# Side-chain substitutions in a minibinder for phosphoheptose isomerase

A phenylalanine in a loop between helices is the most distinctive residue of this site on phosphoheptose isomerase. The site also takes in an isoleucine, a tryptophan and several polar or charged residues. Facing it is a helical minibinder of 91 residues. All structures and changes in binding described here come from computation, and none has been measured.

Target sequence: MKKNNFLTEYFIDLSTLLNFDKSIIRKLELLKESILNTRKKGSKILIFGNGGSAAIANHFTLDITKTTNIRCINLNESSIITAFANDFGYENWVAKSIKYYADNGDLLILISSSGNSKNMIKAAKFAKNSKKIKLITLTGFNQKNSLKKLGDINLWIDSKSYNFVENIHQIWLLSIVDYIKGKREYSQNK

Starting binder sequence: MTKDEREEAARVAMLAFKRSLMREIYEAAPEGDPEMGARLQAIGFEVVDELQDIGAAKPDGAPSAEDYREAKRKFRRLLREALEEWERRNS

Backbone model:
């Protein structure tokens, strides 16, 4: 086997993970349908993740709201995070956010590369006890992770690389924004 | 072998196969011809899709070692044919 430089191997691996999986296309269609049903009901999307997945949640919130006029929120604001973590424990801040801000008919999206982040698992379990909230989970790493088991729909990427998993999660989510808009090349007017 | 161990082995084998196809596509793709690159990737998609269907039809849900070898031979044949056509078009 020829040795290639690090970047060549990196993009071969990333391309392998991104391609060759028709089952993800079907799951992305289900995610799109869930989002459109949420809009039809006049409901909203709540989306959460930790670290790089919090950044993914922030980007999706901006994009879906601005380009498709579907309400989407996250609470990745430092005063909310620190107050809820201080008062209720860090592992509970997302569950508390769902308690205070989610309504019946809302869609919840939880992003965890490992699928085993405690605050995401507690949020998922709280949401399953909330009878009118549909749960979408985005995970990677171990195929049989806890968060995958809790989702009504799970999108899983077969990698233990944080950057591969996070980049691909963002690609999946933003592809749905483009799909709903009906195009991927547009000017950012107003 | 437990059910979990069989499923893990099948997943790992399929990932390794996909990676080997992507490497061959990368090494074969002509520079500066993204349409040809996309065609070679489409060949890989078709071969993997057929192999997954073969595996799903098996009692254990996974392709056999011979199924993988046949899929690789088919992939290499289709890749060679596409590249020979491209060379004729660009000579």
């Amino acid at each position: 086997m020829k040795k290639n430089n690090f970047l060549t191997e990196y993009f071969i691996d990333l391309s392998t993970l991104l391609n060759f999986d028709k089952s993800i296309i079907r799951k992305l269609e289900l995610l799109k349908e869930s989002i459109l049903n949420t809009r039809k009901k006049g409901s909203k999307i709540l989306i959460f993740g930790n670290g790089g997945s919090a950044a993914i949640a922030n980007h999706f919130t901006l994009d879906i709201t601005k380009t498709t006029n579907i309400r989407c929120i996250n609470l990745n604001e430092s005063s909310i995070i620190t107050a809820f973590a201080n008062d209720f424990g860090y592992e509970n801040w997302v569950a508390k956010s769902i308690k205070y801000y989610a309504d019946n008919g809302d869609l919840l999206i939880l992003i965890s590369s490992s699928g085993n982040s405690k605050n995401m698992i507690k949020a998922a379990k709280f949401a399953k006890n909330s009878k009118k909230i549909k749960l979408i989970t985005l995970t990677g790493f171990n195929q049989k992770n806890s968060l995958k088991k809790l989702g009504d729909i799970n999108l899983w990427i077969d990698s233990k690389s944080y950057n591969f998993v996070e980049n691909i999660h963002q690609i999946w989510l933003l592809s749905i924004v483009d799909y709903i808009k009906g195009k991927r090349e547009y000017s950012q007017n107003k | 072998m437990t059910k979990d161990e069989r499923e893990e082995a099948a997943r790992v084998a399929m990932l390794a196969f996909k990676r080997s196809l992507m490497r061959e596509i990368y090494e074969a793709a002509p520079e500066g011809d993204p349409e040809m690159g996309a065609r070679l990737q489409a060949i890989g998609f078709e071969v993997v899709d057929e192999l997954q269907d073969i595996g799903a039809a098996k009692p254990d849900g996974a392709p056999s070692a011979e199924d993988y070898r046949e899929a690789k031979r088919k992939f290499r044949r289709l890749l060679r044919e596409a590249l020979e056509e491209w060379e004729r078009r660009n000579s």

Each trial makes substitutions in the running best, initially the starting binder, and is compared with it.

Trial 1. K18E and M22Y alter the binder's first helix. Lys18 lies against target Phe20 and hydrogen-bonds to its backbone, while Met22 touches target Ile12, Ser15, Asn19 and Phe20. Might this variant be expected to bind more poorly? Prediction: Yes, poorer binding is expected, and the running best stands. The variant cannot be placed reliably on the target. Glutamate cannot donate lysine's hydrogen bond and tyrosine may be too bulky, but their effects cannot be separated.

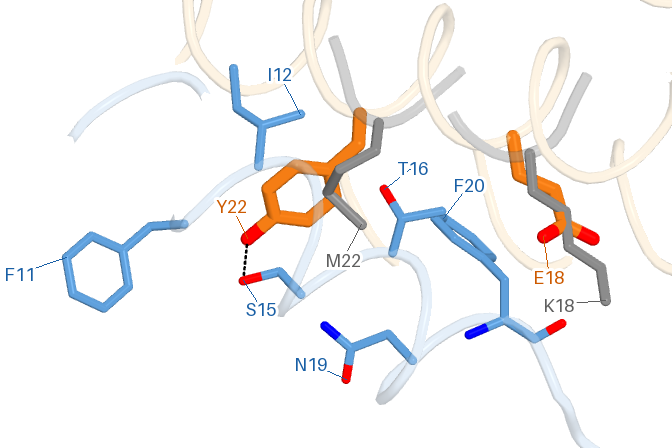
M22Y and K18E are shown with old side chains in gray, new ones in orange, and target residues, including Ile12, Asn19 and Phe20, in blue. Only one of the repeated predictions is pictured each time, with dashes for its possible hydrogen bonds; only those that persist from model to model count as bonds in the text.

Trial 2. K18R changes the lysine at target Phe20, and D49N changes a second-helix aspartate that forms a salt bridge with target Lys22. Does the pair improve binding, or is it a liability? Prediction: It is a liability and is dropped. The modelled arrangement is too uncertain to assign contacts. Asparagine lacks the charge for a salt bridge, and arginine's broad tip may fit poorly; either could be responsible.

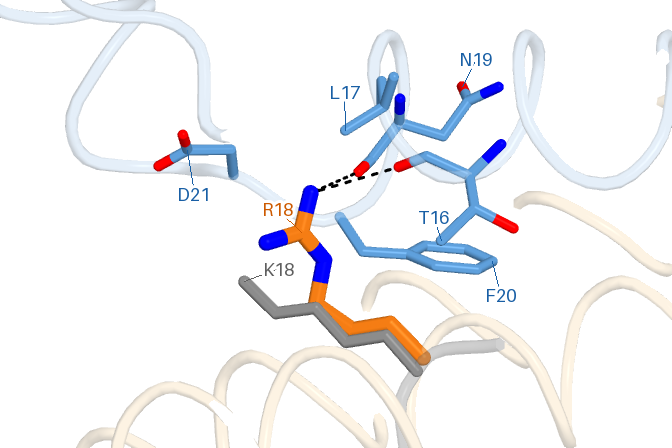
K18R is shown near target Thr16, Asn19 and Phe20.

Trial 3. E8D shortens a first-helix residue with no lasting target contact, and Q41N shortens a second-helix residue that grazes target Asn19 and Phe20. Do they improve complementarity at the interface? Prediction: Yes, computed binding improves, and both enter the running best. Asn41 hydrogen-bonds to target Asn19, Asp8 stays unengaged, and binder Phe45 trades contact with target Asn19 for Lys22. The shorter amide may be better placed for its polar partner, although neither substitution is tested alone.

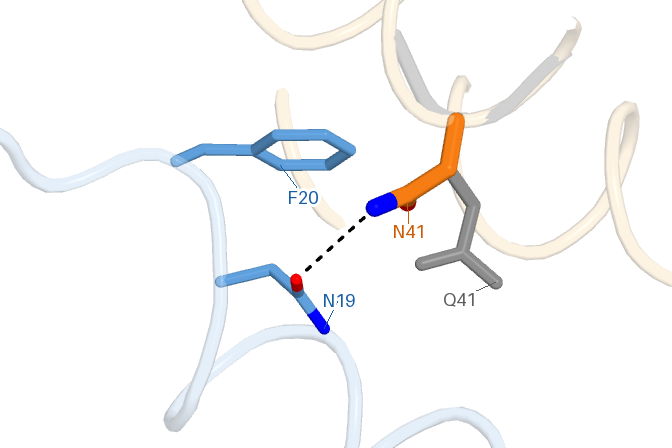
Q41N is shown beside target Asn19 and Phe20.

Trial 4. R19F replaces a first-helix arginine that forms salt bridges with target Glu9 and Asp13 and rests on Ile12. Does it reduce the binder's affinity? Prediction: Yes, predicted affinity falls sharply, so Arg19 stays. No dependable model of the complex emerges. A phenyl ring cannot pair with carboxylates, which suggests that this acidic patch needs a positive partner.

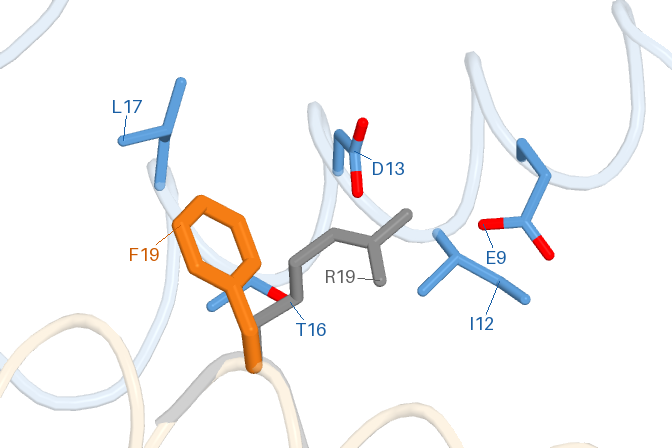
R19F is shown with target Glu9, Ile12 and Asp13.

Trial 5. R19P replaces that same arginine, and F45I replaces a second-helix ring lying against target Phe20 and Lys22. Do they strengthen the binder's hold? Prediction: No, modelled binding gets much weaker, and neither is kept. The new contacts are uncertain. Proline removes the charge and tends to disrupt helices, a plausible cause, though the share of F45I is unknown.

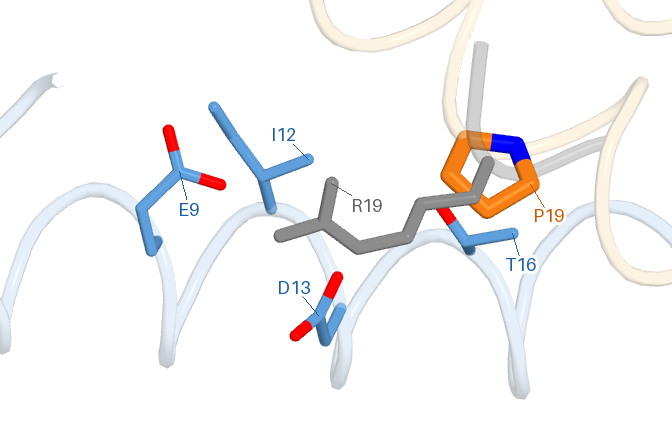
R19P is shown opposite target Glu9, Ile12, Asp13 and Thr16.

Trial 6. K18Q and M22Y change the lysine bonded to the backbone of target Phe20 and the methionine lying between target Ile12 and Phe20. Might this variant be expected to bind more poorly? Prediction: Yes, far poorer binding is expected, and it is set aside. Its position on the target is unresolved. Both variants carrying Tyr22 fare badly, but both also lose Lys18, so tyrosine cannot take the blame alone.

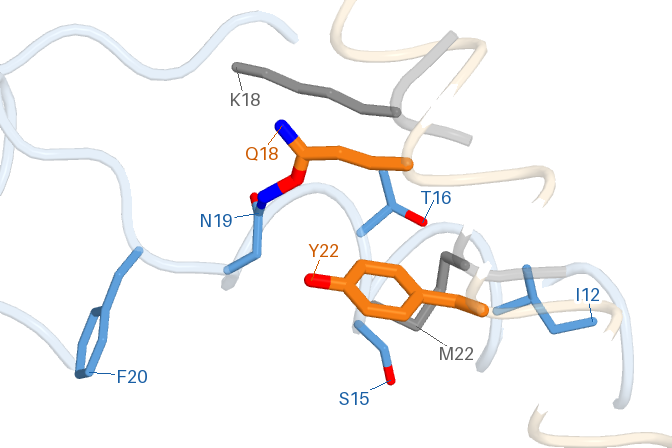
M22Y and K18Q are shown with target Ile12, Ser15, Thr16, Asn19 and Phe20.

Trial 7. N41F puts an aromatic ring in place of the amide that hydrogen-bonds to target Asn19. Does it improve binding, or is it a liability? Prediction: Neither; it is about neutral, and Asn41 remains. Phe41 lies against target Asn19 and Phe20, while binder Met22 loses touch with that asparagine. The added packing may roughly repay the lost interactions.

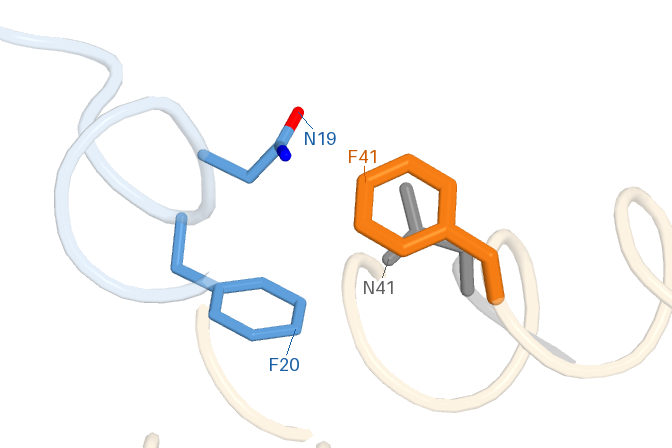
N41F is shown next to target Asn19 and Phe20.

Trial 8. F45S exchanges the ring touching target Phe20 and Lys22 for a small polar side chain. Does it improve complementarity? Prediction: Yes, computed binding improves, and Ser45 joins the running best. The serine only brushes target Phe20, and binder Asn41 loses its hydrogen bond to target Asn19. These contacts do not explain the gain, though the large ring may have crowded the target loop.

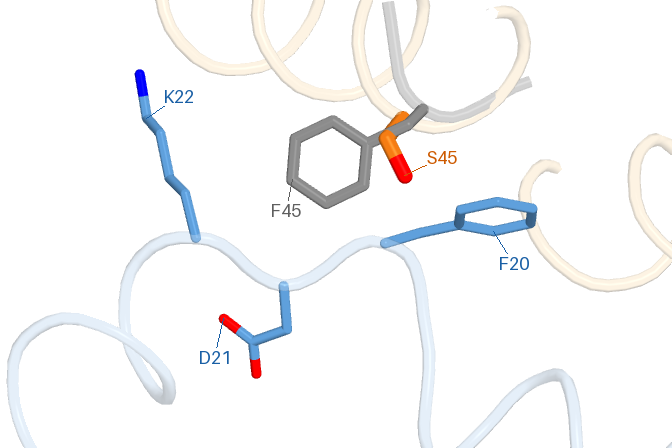
F45S is shown with target Phe20, Asp21 and Lys22.

Trial 9. D4E lengthens an acidic residue, early in the first helix, that forms a salt bridge with target Lys144. Does it reduce affinity? Prediction: No, predicted affinity is about the same, and Asp4 is retained. Glu4 makes only glancing contact with that lysine, binder Glu7 loses its own salt bridge to it, and binder Met22 loses contact with target Thr16. Ion pairs at this loop may contribute little, as is common where water competes for the charges.

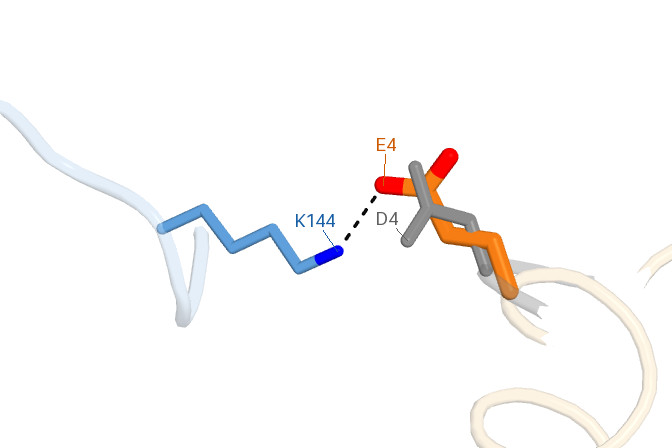
D4E is shown beside target Lys144.

Trial 10. E35A and N41V alter the second helix, where Glu35 has no stable target contact and Asn41 now just grazes target Phe20. Do they strengthen the binder's hold? Prediction: Yes, modelled binding strengthens, and both are carried forward. Val41 settles against target Asn19, while Ala35 remains unengaged. Valine may help by restoring contact with the loop, and alanine by favoring a helix, but the credit cannot be divided.

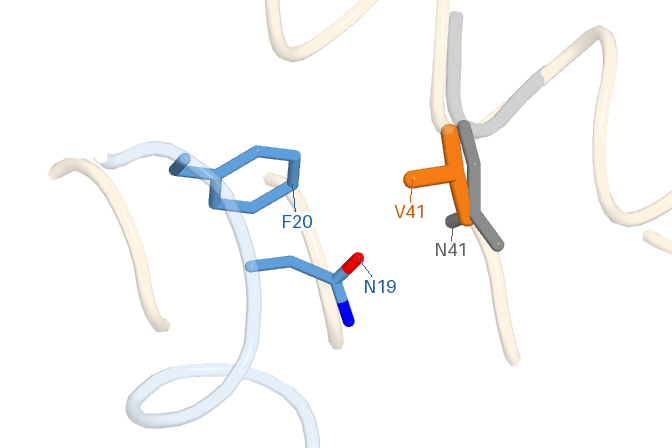
N41V is shown with target Asn19 and Phe20.

Trial 11. K18I replaces the lysine at target Phe20, and Y26T replaces a first-helix tyrosine resting on target Ile12. Might this variant be expected to bind more poorly? Prediction: Yes, much poorer binding is expected, and the running best is unchanged. The complex is too uncertain to read in detail. Isoleucine's side chain cannot hydrogen-bond, and threonine may be too short to reach target Ile12; both could contribute.

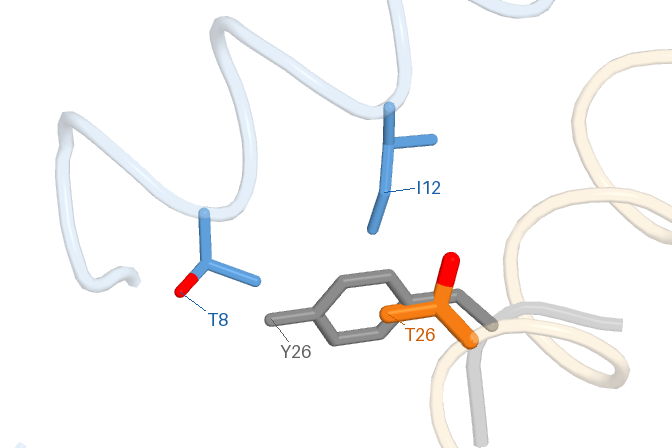
Y26T is shown near target Thr8 and Ile12.

Trial 12. D60Q removes a charge from a binder loop residue with no persistent target contact. Does it improve binding, or is it a liability? Prediction: Neither; it is essentially neutral and is not adopted. Gln60 also finds no steady partner on the target, which probably explains the tolerance.

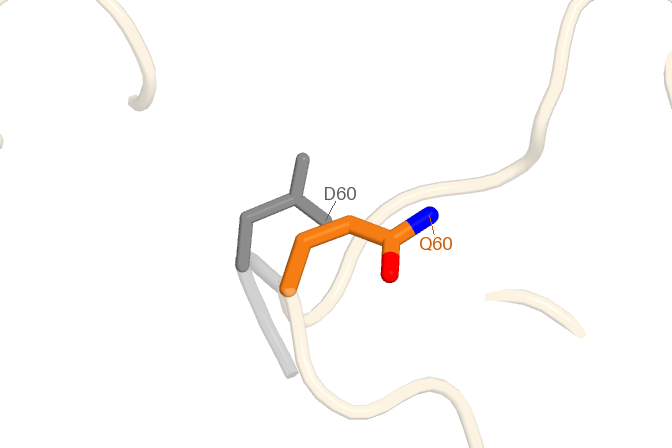
D60Q is shown with no target residue near enough to draw.

Trial 13. R11Q replaces a first-helix arginine that lies against target Asp158 and forms a salt bridge with it. Does it improve complementarity? Prediction: No, computed binding worsens greatly, so Arg11 stays. Gln11 touches target Trp156 and Asp158 and hydrogen-bonds to the latter, while the salt bridge with target Lys22 passes from binder Asp49 to Asp53. A neutral hydrogen bond appears to be a poor substitute for charge pairing here.

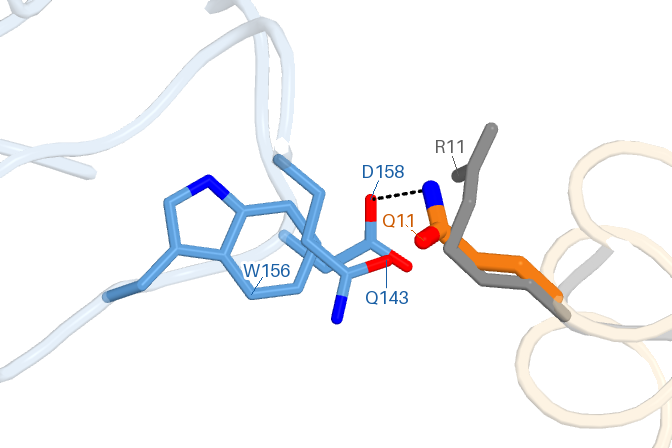
R11Q is shown with target Gln143, Trp156 and Asp158.

Trial 14. K18Y changes only the lysine that lies along target Phe20 and bonds to its backbone. Does it reduce affinity? Prediction: Yes, predicted affinity drops steeply, and Lys18 is kept. No trustworthy placement is found. Lysine's slender chain and charged tip probably suit this spot closely, which also fits the losses in the paired trials with glutamate, arginine, glutamine and isoleucine.

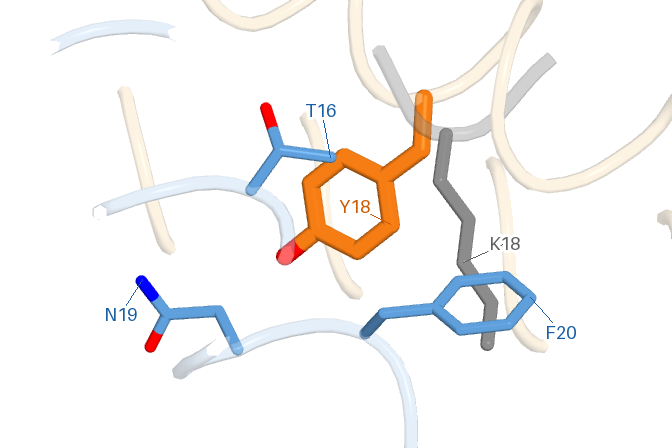
K18Y is shown beside target Thr16, Asn19 and Phe20.

Trial 15. A9R changes a first-helix alanine with no regular target contact, and V41Q returns the valine touching target Asn19 to the starting glutamine. Do they strengthen the binder's hold? Prediction: No, modelled binding gets weaker, and both are discarded. Arg9 stays unengaged and Gln41 only skims target Asn19 and Phe20, although binder Arg11 gains contact with target Trp156 and binder Tyr26 hydrogen-bonds to target Thr8. Looser contact with target Asn19 would fit the other results at binder position 41, but an effect of A9R cannot be excluded.

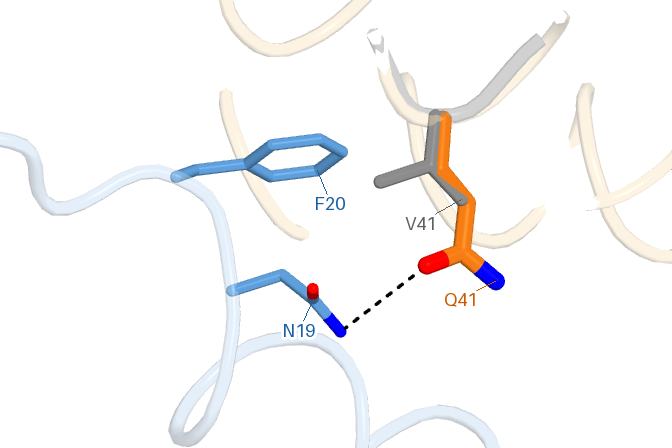
V41Q is shown near target Asn19 and Phe20.

Trial 16. M14F and M22N replace first-helix methionines. Met14 has no lasting target contact, whereas Met22 spreads across target Ile12, Ser15, Thr16, Asn19 and Phe20. Might this variant be expected to bind more poorly? Prediction: Yes, far poorer binding is expected, and both methionines stay. Phe14 remains unengaged, while Asn22 touches target Phe20 and hydrogen-bonds to Ser15, Thr16 and the backbone of Ile12. Binder Lys18 loses its hydrogen bond, and binder Arg23 and Val41 lose their packing against target Ile12 and Asn19, respectively. The new polar bonds seem unable to replace methionine's broad nonpolar contact, though M14F may share the blame.

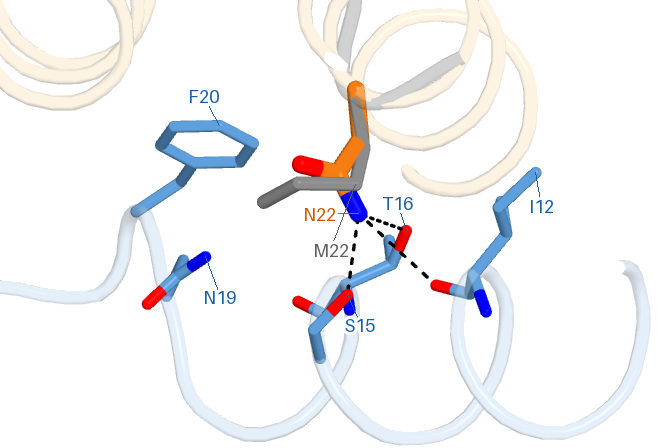
M22N is shown among target Ile12, Ser15, Thr16, Asn19 and Phe20.

The best design overall comes from trial 10 and is predicted to bind far better than the start. Relative to the starting binder, it carries E8D, E35A, Q41V and F45S.

Final binder sequence: MTKDEREDAARVAMLAFKRSLMREIYEAAPEGDPAMGARLVAIGSEVVDELQDIGAAKPDGAPSAEDYREAKRKFRRLLREALEEWERRNS

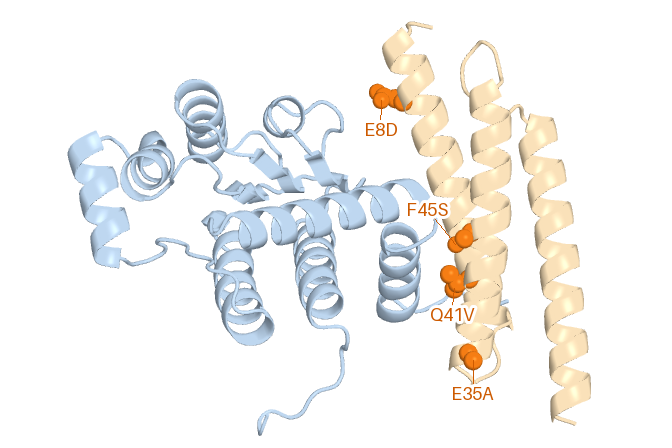
The whole final complex is shown with the target in pale blue, the binder in pale orange, and side chains that differ from the start as orange spheres.

The predictions favor a binder that surrounds target Phe20 with flexible or modestly sized side chains. Binder Lys18 reaches that residue's backbone, Met22 spans the surface from there to target Ile12, and binder Leu21 and Val48 add nonpolar contact. On the binder's second helix, the favored choices are serine over phenylalanine at position 45 and a residue at 41, such as valine, that stays against target Asn19.

The predictions also favor positive charge opposite the target's acids, with binder Arg11 at target Asp158 and binder Arg19 at target Glu9 and Asp13. The best design further pairs binder Arg23 with target Glu9, binder Asp49 with target Lys22, and binder Tyr26 with target Ile12, though no trial isolates their value. Binder positions 4 and 60 tolerate the substitutions tried. The changes to avoid, by these predictions, are neutralizing Arg11 or Arg19, replacing Lys18 and, on the evidence of paired substitutions only, exchanging Met22 for a bulky aromatic or short polar residue.